# An antibody Fv against an HMA domain-containing protein

The binder covered a surface made of two helices and the adjoining loops and strand, where charged side chains lay next to hydrophobic patches. The target was an HMA domain-containing protein from Pseudomonadota, possibly a single domain of it. All structures and mutation effects described here came from calculation, and none from experiment.

Target sequence: MNIADIMLHVPADLSTKDRDNIERDIQGCDGVVSVHFSKVDAHLLEVAYDPQVVDSDTLRRHVAERGLAVSKIGL

Starting Fv: VH: QVQLQQPGAELVKPGASVKMSCKASGYDSTLLDITWVKQRPGQGLEWIGDINPLEGDANYNEKFKSKATLTVDTSSSTAYMQLRSLTSEDSAVYYCARPVPPQLSGEPGMAYWGQGTSVTVSS VL: DIVLTQSPVSLAVSLGQRATISCRASESVRSGNNNFMYWYQQKPGQAPKLLIYRASNLASGIPARFSGSGSRTDFTLTIHPVEADDVATYYCQQSLKLPLTFGGGTKLEIK

This is the structural model for those sequences.
Amino acid sequence: MNIADIMLHVPADLSTKDRDNIERDIQGCDGVVSVHFSKVDAHLLEVAYDPQVVDSDTLRRHVAERGLAVSKIGL
Amino acid sequence: QVQLQQPGAELVKPGASVKMSCKASGYDSTLLDITWVKQRPGQGLEWIGDINPLEGDANYNEKFKSKATLTVDTSSSTAYMQLRSLTSEDSAVYYCARPVPPQLSGEPGMAYWGQGTSVTVSS
Amino acid sequence: DIVLTQSPVSLAVSLGQRATISCRASESVRSGNNNFMYWYQQKPGQAPKLLIYRASNLASGIPARFSGSGSRTDFTLTIHPVEADDVATYYCQQSLKLPLTFGGGTKLEIK
Repeated sequence: MNIADIMLHVPADLSTKDRDNIERDIQGCDGVVSVHFSKVDAHLLEVAYDPQVVDSDTLRRHVAERGLAVSKIGL
Repeated sequence: QVQLQQPGAELVKPGASVKMSCKASGYDSTLLDITWVKQRPGQGLEWIGDINPLEGDANYNEKFKSKATLTVDTSSSTAYMQLRSLTSEDSAVYYCARPVPPQLSGEPGMAYWGQGTSVTVSS
Repeated sequence: DIVLTQSPVSLAVSLGQRATISCRASESVRSGNNNFMYWYQQKPGQAPKLLIYRASNLASGIPARFSGSGSRTDFTLTIHPVEADDVATYYCQQSLKLPLTFGGGTKLEIK
């Protein structure tokens, strides 16, 4: 199994409830190994995933469709 | 209250191009993804593509890749779609849509829609 | 492309009764615990209006008489009780894979 990493840049002013919902939503996607908001930067959502199952554009799109301004940082 | 403003109608000649706007008001949504949808008279809905204004990246339905160009002007809170080489098959209503921002509900999906631009291609 | 097939194409329902609209996907629209299925209402001359997101969640401002159910490939929109204001065309839509796709629509009328 190959594991890839990506960071998603998100708004920093998300509530704890919104952060928990986003983590739960993305953790629930096929191919996602782990998802965590950064402890050091409120703008960063860290995702580890199996690139043979899901791609990073799809993961970004799923977060963005919740009405968030989202961009990819790294692969 | 969020609204997406689109021009109501465009009458154009075959072979020409048309560029239509989708202007956000109420909230600054220029940094949110914008989706474009086509609906021919009496027919269903077709996804044309979407654009991520933060990166300028657009995704296109392959069917529309040679027909449509999506852009965003963040300074004016306006998304644009240009249709080129118009034929009668391009006569339709074109909608822009976007998700609900977190300040409201943050619900997934296309919750806000413009009222559509009716494009009529005639000789 | 994921093809969405709606049935019936049209239906007529008496006021106060139940309307049931089906959407079948050519491949699963489920990823993990999430079904990426959405329902829209469109009245003549108007833009579509989001009713249901992620298969079963009622969108903000939508009356509780609308509900969604289903998983993977088989989805249902239920309207109960049907009111006069519900005369419209209803579309399902998936967002699991690009291109995003819509069902062909189901026209609801009052008989």

Numbering is sequential along each chain. Binder residues are marked heavy or light, and all others belong to the target. Each variant was built on the running best, initially the starting Fv, and compared with it.

## Around target Glu65 and Arg66

Light Arg54 to His with light Ser95 to Asp was predicted to impair binding. Light Arg54 had formed salt bridges with Asp25 and Glu65, whereas histidine only grazed Glu65. At light 95, a hydrogen bond to Glu65 gave way to a negative charge beside it. Both mutations plausibly suited this acidic spot poorly.

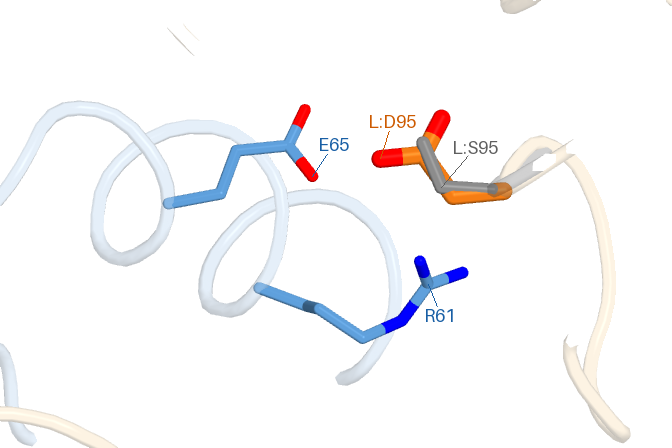
Light Ser95 to Asp near Arg61 and Glu65, with the old side chain gray, the new one orange and target residues blue. Throughout, dashed lines are the polar contacts of just the one model drawn; the description keeps to bonds found in a majority of the models.

Heavy Gly106 to Trp left predicted binding about the same and was not kept. Glycine had scarcely reached Arg66, while tryptophan packed against Ile22 and Arg66 and hydrogen-bonded to Arg66 through its backbone. Light Asn33 and Asn34 lost hydrogen bonds to Gly28 and Asp25, perhaps offsetting the added packing.

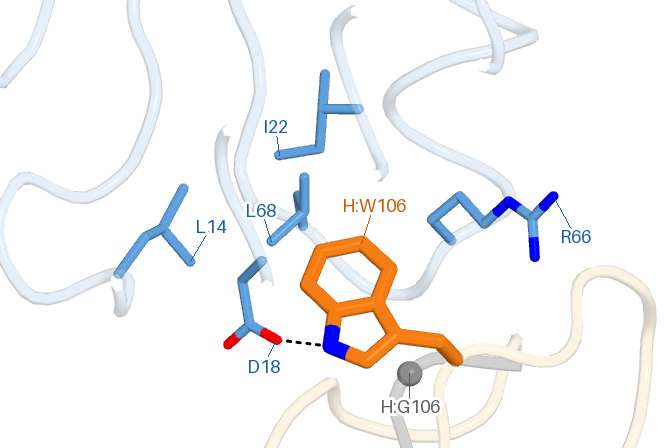
Heavy Gly106 to Trp, with Ile22, Arg66 and Leu68.

Heavy Pro108 to Thr also made little predicted difference and was dropped. Threonine rested on Glu65 and Arg66 as proline had, although heavy Gly109 and light Asn33 and Asn34 lost hydrogen bonds to the target backbone.

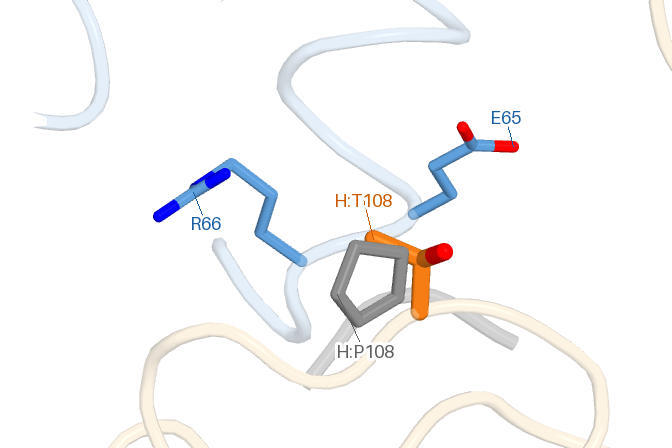
Heavy Pro108 to Thr beside Glu65 and Arg66.

## The light chain over target Arg61 and His62

The variant with light Phe36 to Leu and light Leu98 to Ile was expected to be a weaker binder. The original residues had packed on His62 and Arg61, respectively, and their replacements made only glancing contact. Both remained hydrophobic, suggesting that shape and reach mattered.

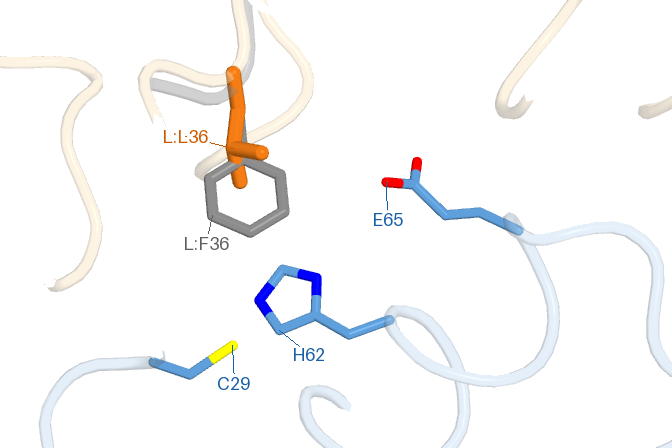
Light Phe36 to Leu, with Cys29, His62 and Glu65.

Heavy Glu107 to Gln plus light Leu98 to Gly gave a predicted loss. Heavy 107 stayed marginal to Glu65. Glycine gave up the leucine's packing on Arg61, and light Leu96 lost its backbone hydrogen bond to that arginine, making the light mutation the likelier cause.

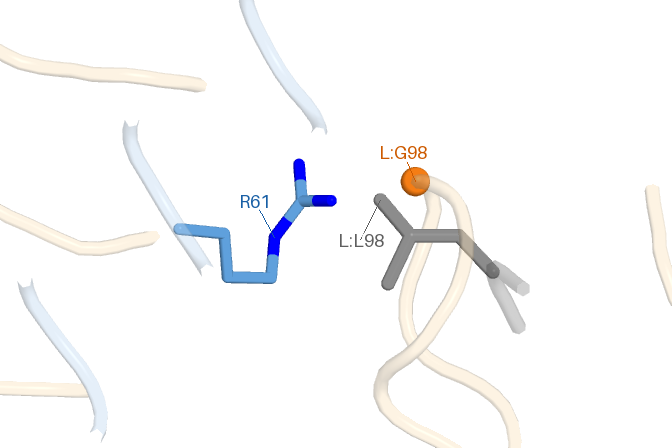
Light Leu98 to Gly next to Arg61.

## Heavy CDR2, the CDR3 loops and light CDR1

Heavy Leu54 to Met with heavy Pro108 to Ser was predicted to impair binding. Methionine still covered Ala69, Val70 and Ser71, and serine still lay against Glu65 and Arg66, so the contacts offered no explanation.

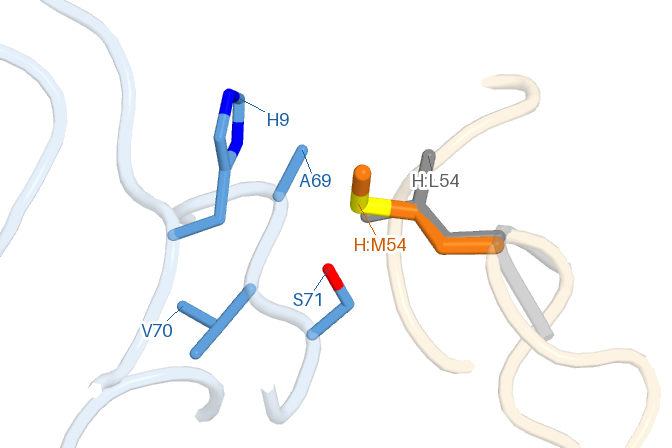
Heavy Leu54 to Met over Ala69, Val70 and Ser71.

Heavy Leu54 to Asn with heavy Pro99 to Arg brought a large predicted loss, and the complex could not be modelled reliably. Leucine had covered Ala69 to Ser71, and proline had fitted against Glu65 and Gly67. A polar group on the first patch or a long side chain at the second may have been disruptive.

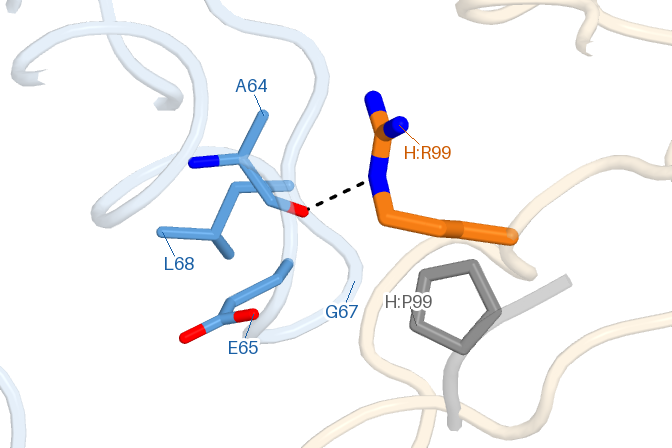
Heavy Pro99 to Arg near Glu65 and Gly67.

Light Ser31 to Arg combined with light Leu100 to Asp was expected to make a weaker binder. Arginine packed on Cys29 but gave up the serine's hydrogen bond to the Asp30 backbone. Light 100, previously peripheral, formed a salt bridge with Arg61, as did heavy Asp50, while light Asn34 and Leu96 lost hydrogen bonds. The new charge pairs apparently did not compensate.

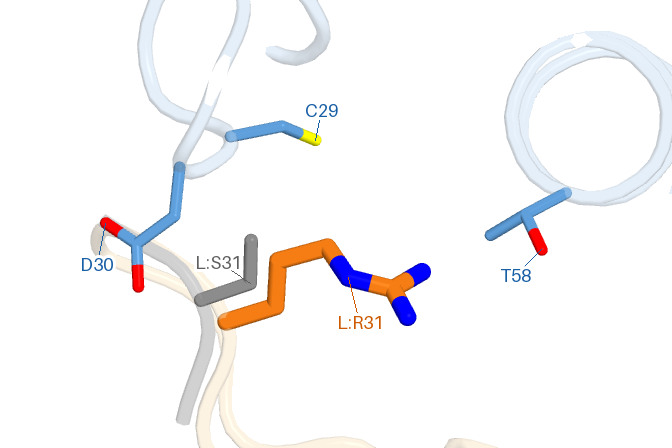
Light Ser31 to Arg beside Cys29 and Asp30.

Heavy Asn52 to Tyr with heavy Val100 to Ile produced a predicted gain and became the running best. Tyrosine packed on Arg60 as asparagine had, and heavy Glu55 gained packing and a salt bridge there. Isoleucine, like valine, only brushed Arg66 and Gly67. An aromatic ring can suit an arginine's flat charged group, but neither mutation was tested alone.

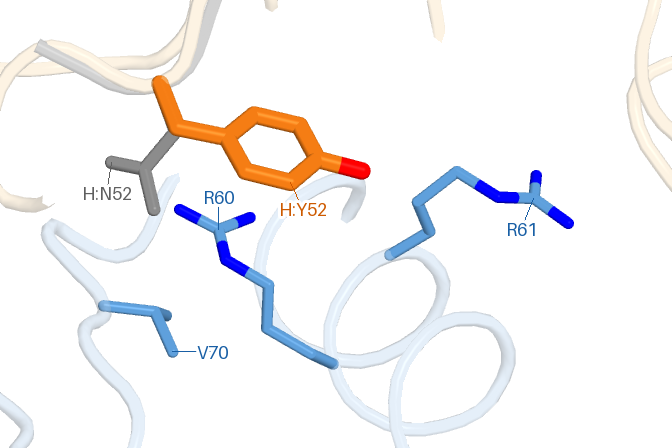
Heavy Asn52 to Tyr, with Arg60, Arg61 and Val70.

Heavy Tyr52 to Asn with heavy Ile100 to Pro was predicted to impair binding severely. Asparagine left Arg60 for the Val70 backbone, heavy Glu55 lost hold of Arg60, and heavy Pro102 no longer packed on Leu14. Proline at heavy 100 hardly met the target, but its rigid backbone may have distorted CDR3.

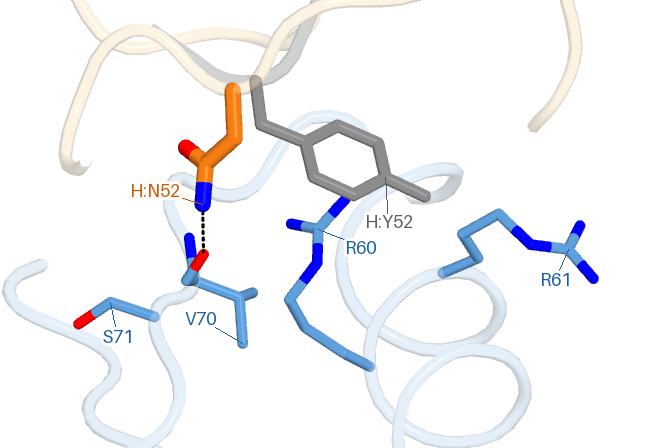
Heavy Tyr52 to Asn near Arg60 and Val70.

The variant carrying heavy Pro102 to Arg and light Gly32 to Leu was expected to be a much weaker binder, with no dependable placement on the target. Proline had sat against Leu14, Gly67 and Leu68, a nonpolar patch probably ill suited to a charge. Glycine's backbone had hydrogen-bonded to Asp30, and leucine may have hindered that approach.

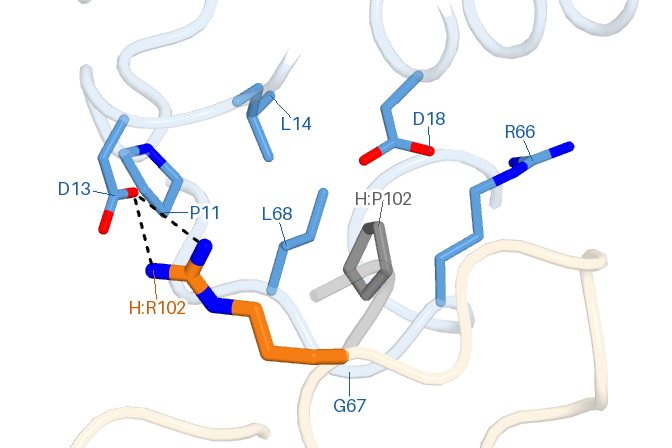
Heavy Pro102 to Arg, with Leu14, Gly67 and Leu68.

Heavy Tyr52 to Glu with heavy Leu54 to Gly gave a predicted loss. Glutamate still packed on Arg60 and also reached Ser71, but heavy Glu55 lost its contacts with both. Glycine made no lasting contact, and uncovering Ala69 to Ser71 was a likely cost.

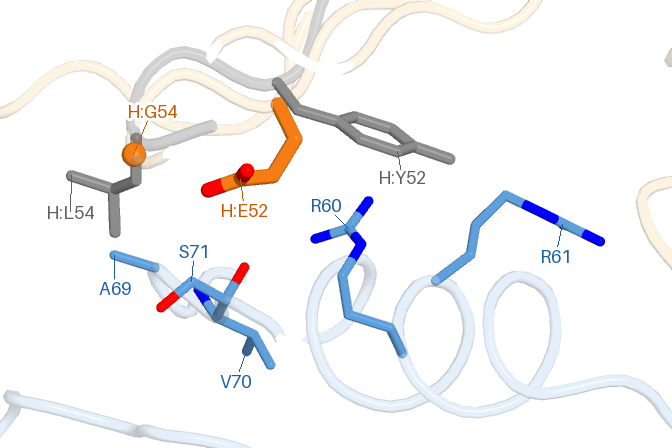
Heavy Tyr52 to Glu and heavy Leu54 to Gly, with Arg60, Ala69, Val70 and Ser71.

## The target helix from Arg60 to Arg66

Light Phe36 to Ser with light Tyr38 to Lys caused a large predicted loss and left the binding mode uncertain. Phenylalanine had packed on His62, and tyrosine had both packed on and hydrogen-bonded to Glu65. Lysine offered a complementary charge, but that apparently could not make up for removing both rings.

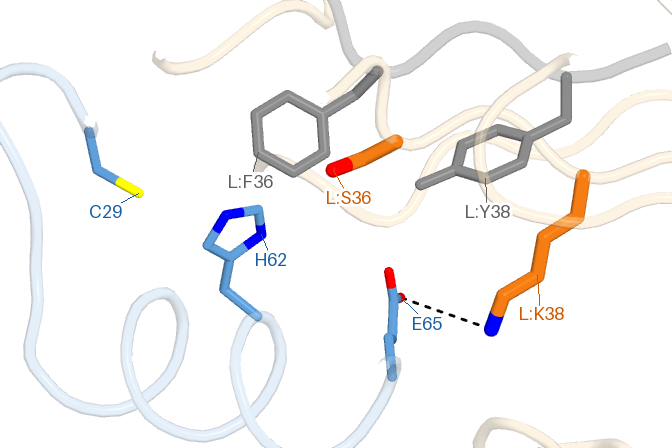
Light Phe36 to Ser and light Tyr38 to Lys near His62 and Glu65.

Heavy Tyr52 to Glu with heavy Gly106 to Trp was predicted to improve binding and became the running best. Glutamate kept the packing on Arg60, although heavy Glu55 again lost its contacts with Arg60 and Ser71. Tryptophan filled the space against Asn21, Ile22 and Arg66, with a backbone hydrogen bond to Arg66. Since tryptophan alone had been neutral in the starting Fv, the gain could not be assigned to either mutation.

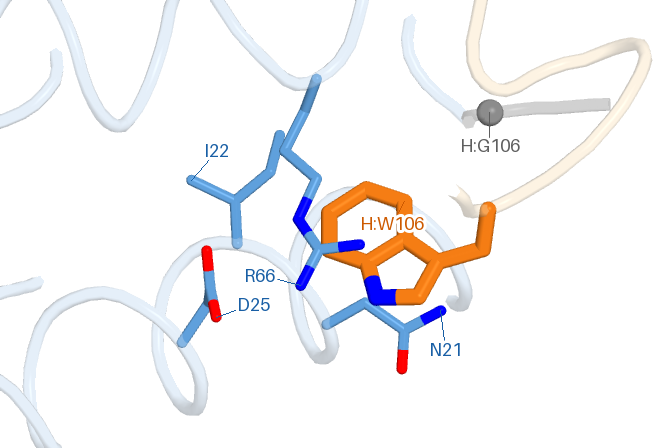
Heavy Gly106 to Trp against Asn21, Ile22 and Arg66.

Heavy Asp33 to Ala was predicted to impair binding greatly, and no convincing complex emerged. Aspartate had formed a salt bridge with Arg60, which a methyl group cannot replace.

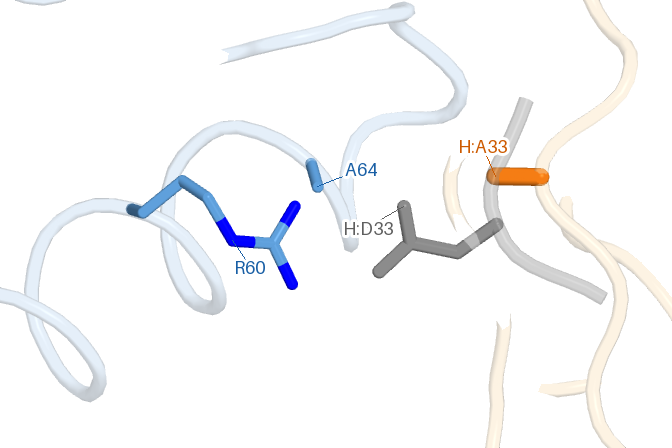
Heavy Asp33 to Ala, with Arg60 and Ala64.

Light Phe36 to Thr was expected to yield a weaker binder. Threonine lost the ring's packing on His62, and a new hydrogen bond from light Arg54 to His62 did not make up for it. As with leucine and serine here, the smaller side chain probably lacked the reach.

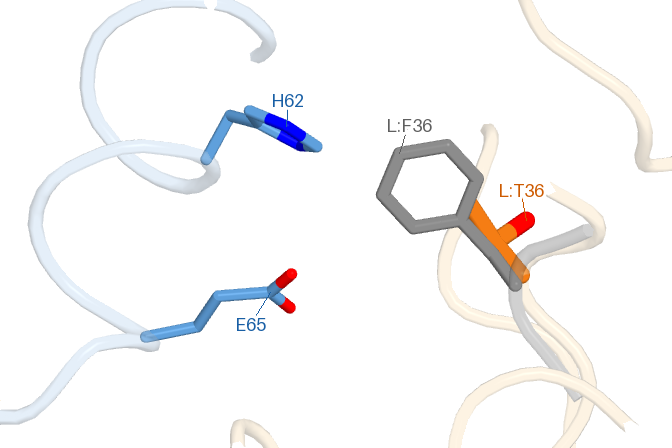
Light Phe36 to Thr near His62 and Glu65.

Heavy Asp33 to Ser led to a large predicted loss. Serine lost the Arg60 salt bridge and merely skimmed Ala64, though light Tyr38 gained packing on Glu65. Together with the alanine result, this suggested that the position needed negative charge as well as polarity.

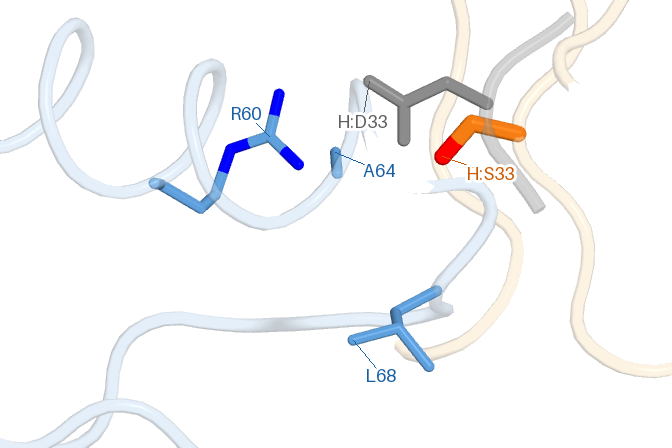
Heavy Asp33 to Ser, with Arg60, Ala64 and Leu68.

## The patch around target Leu14 and Leu68

Heavy Pro102 to Phe gave a predicted gain and was carried forward. Phenylalanine retained the packing on Gly67 and Leu68, extended it to Leu14 and Asp18, and added a backbone-to-backbone hydrogen bond with Gly67. The ring probably covered more nonpolar surface, and unlike proline it supplied a backbone NH.

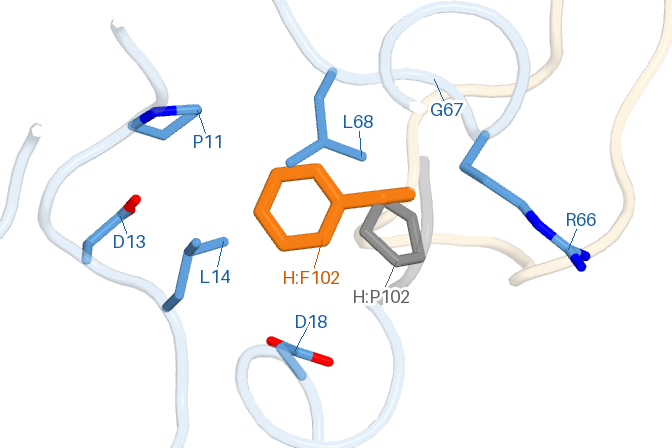
Heavy Pro102 to Phe, with Leu14, Asp18, Gly67 and Leu68.

## The resulting interface

The best design overall carried heavy Asn52 to Glu, Val100 to Ile, Pro102 to Phe and Gly106 to Trp, with the light chain unchanged. It was expected to be a much stronger binder than the starting Fv, and its interface was modelled with confidence.

Final Fv: VH: QVQLQQPGAELVKPGASVKMSCKASGYDSTLLDITWVKQRPGQGLEWIGDIEPLEGDANYNEKFKSKATLTVDTSSSTAYMQLRSLTSEDSAVYYCARPIPFQLSWEPGMAYWGQGTSVTVSS VL: DIVLTQSPVSLAVSLGQRATISCRASESVRSGNNNFMYWYQQKPGQAPKLLIYRASNLASGIPARFSGSGSRTDFTLTIHPVEADDVATYYCQQSLKLPLTFGGGTKLEIK

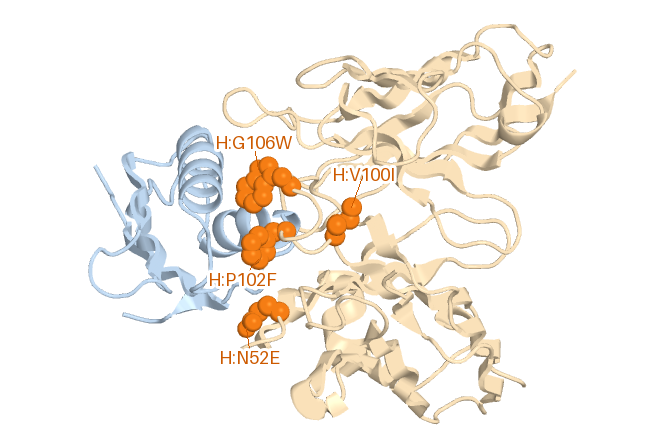
The final complex, with the target pale blue, the binder pale orange and the side chains that differ from the start as orange spheres.

The predictions favored an acidic residue at heavy 33 to pair with Arg60, and aromatic rings at heavy 102 for the Leu14 and Leu68 patch and at light 36 for His62. Single mutations supported each of these. Combined mutations gave less certain support for heavy Trp106 alongside heavy Glu52, for leucines at heavy 54 over Ala69 to Ser71 and at light 98 on Arg61, and for light Tyr38 and Arg54 as partners of Glu65.

They disfavored neutralizing heavy Asp33 or shrinking light Phe36. More tentatively, they argued against an acid beside Glu65, arginine at heavy 99 or 102, proline at heavy 100, and bulky residues at light 31 and 32 next to Asp30.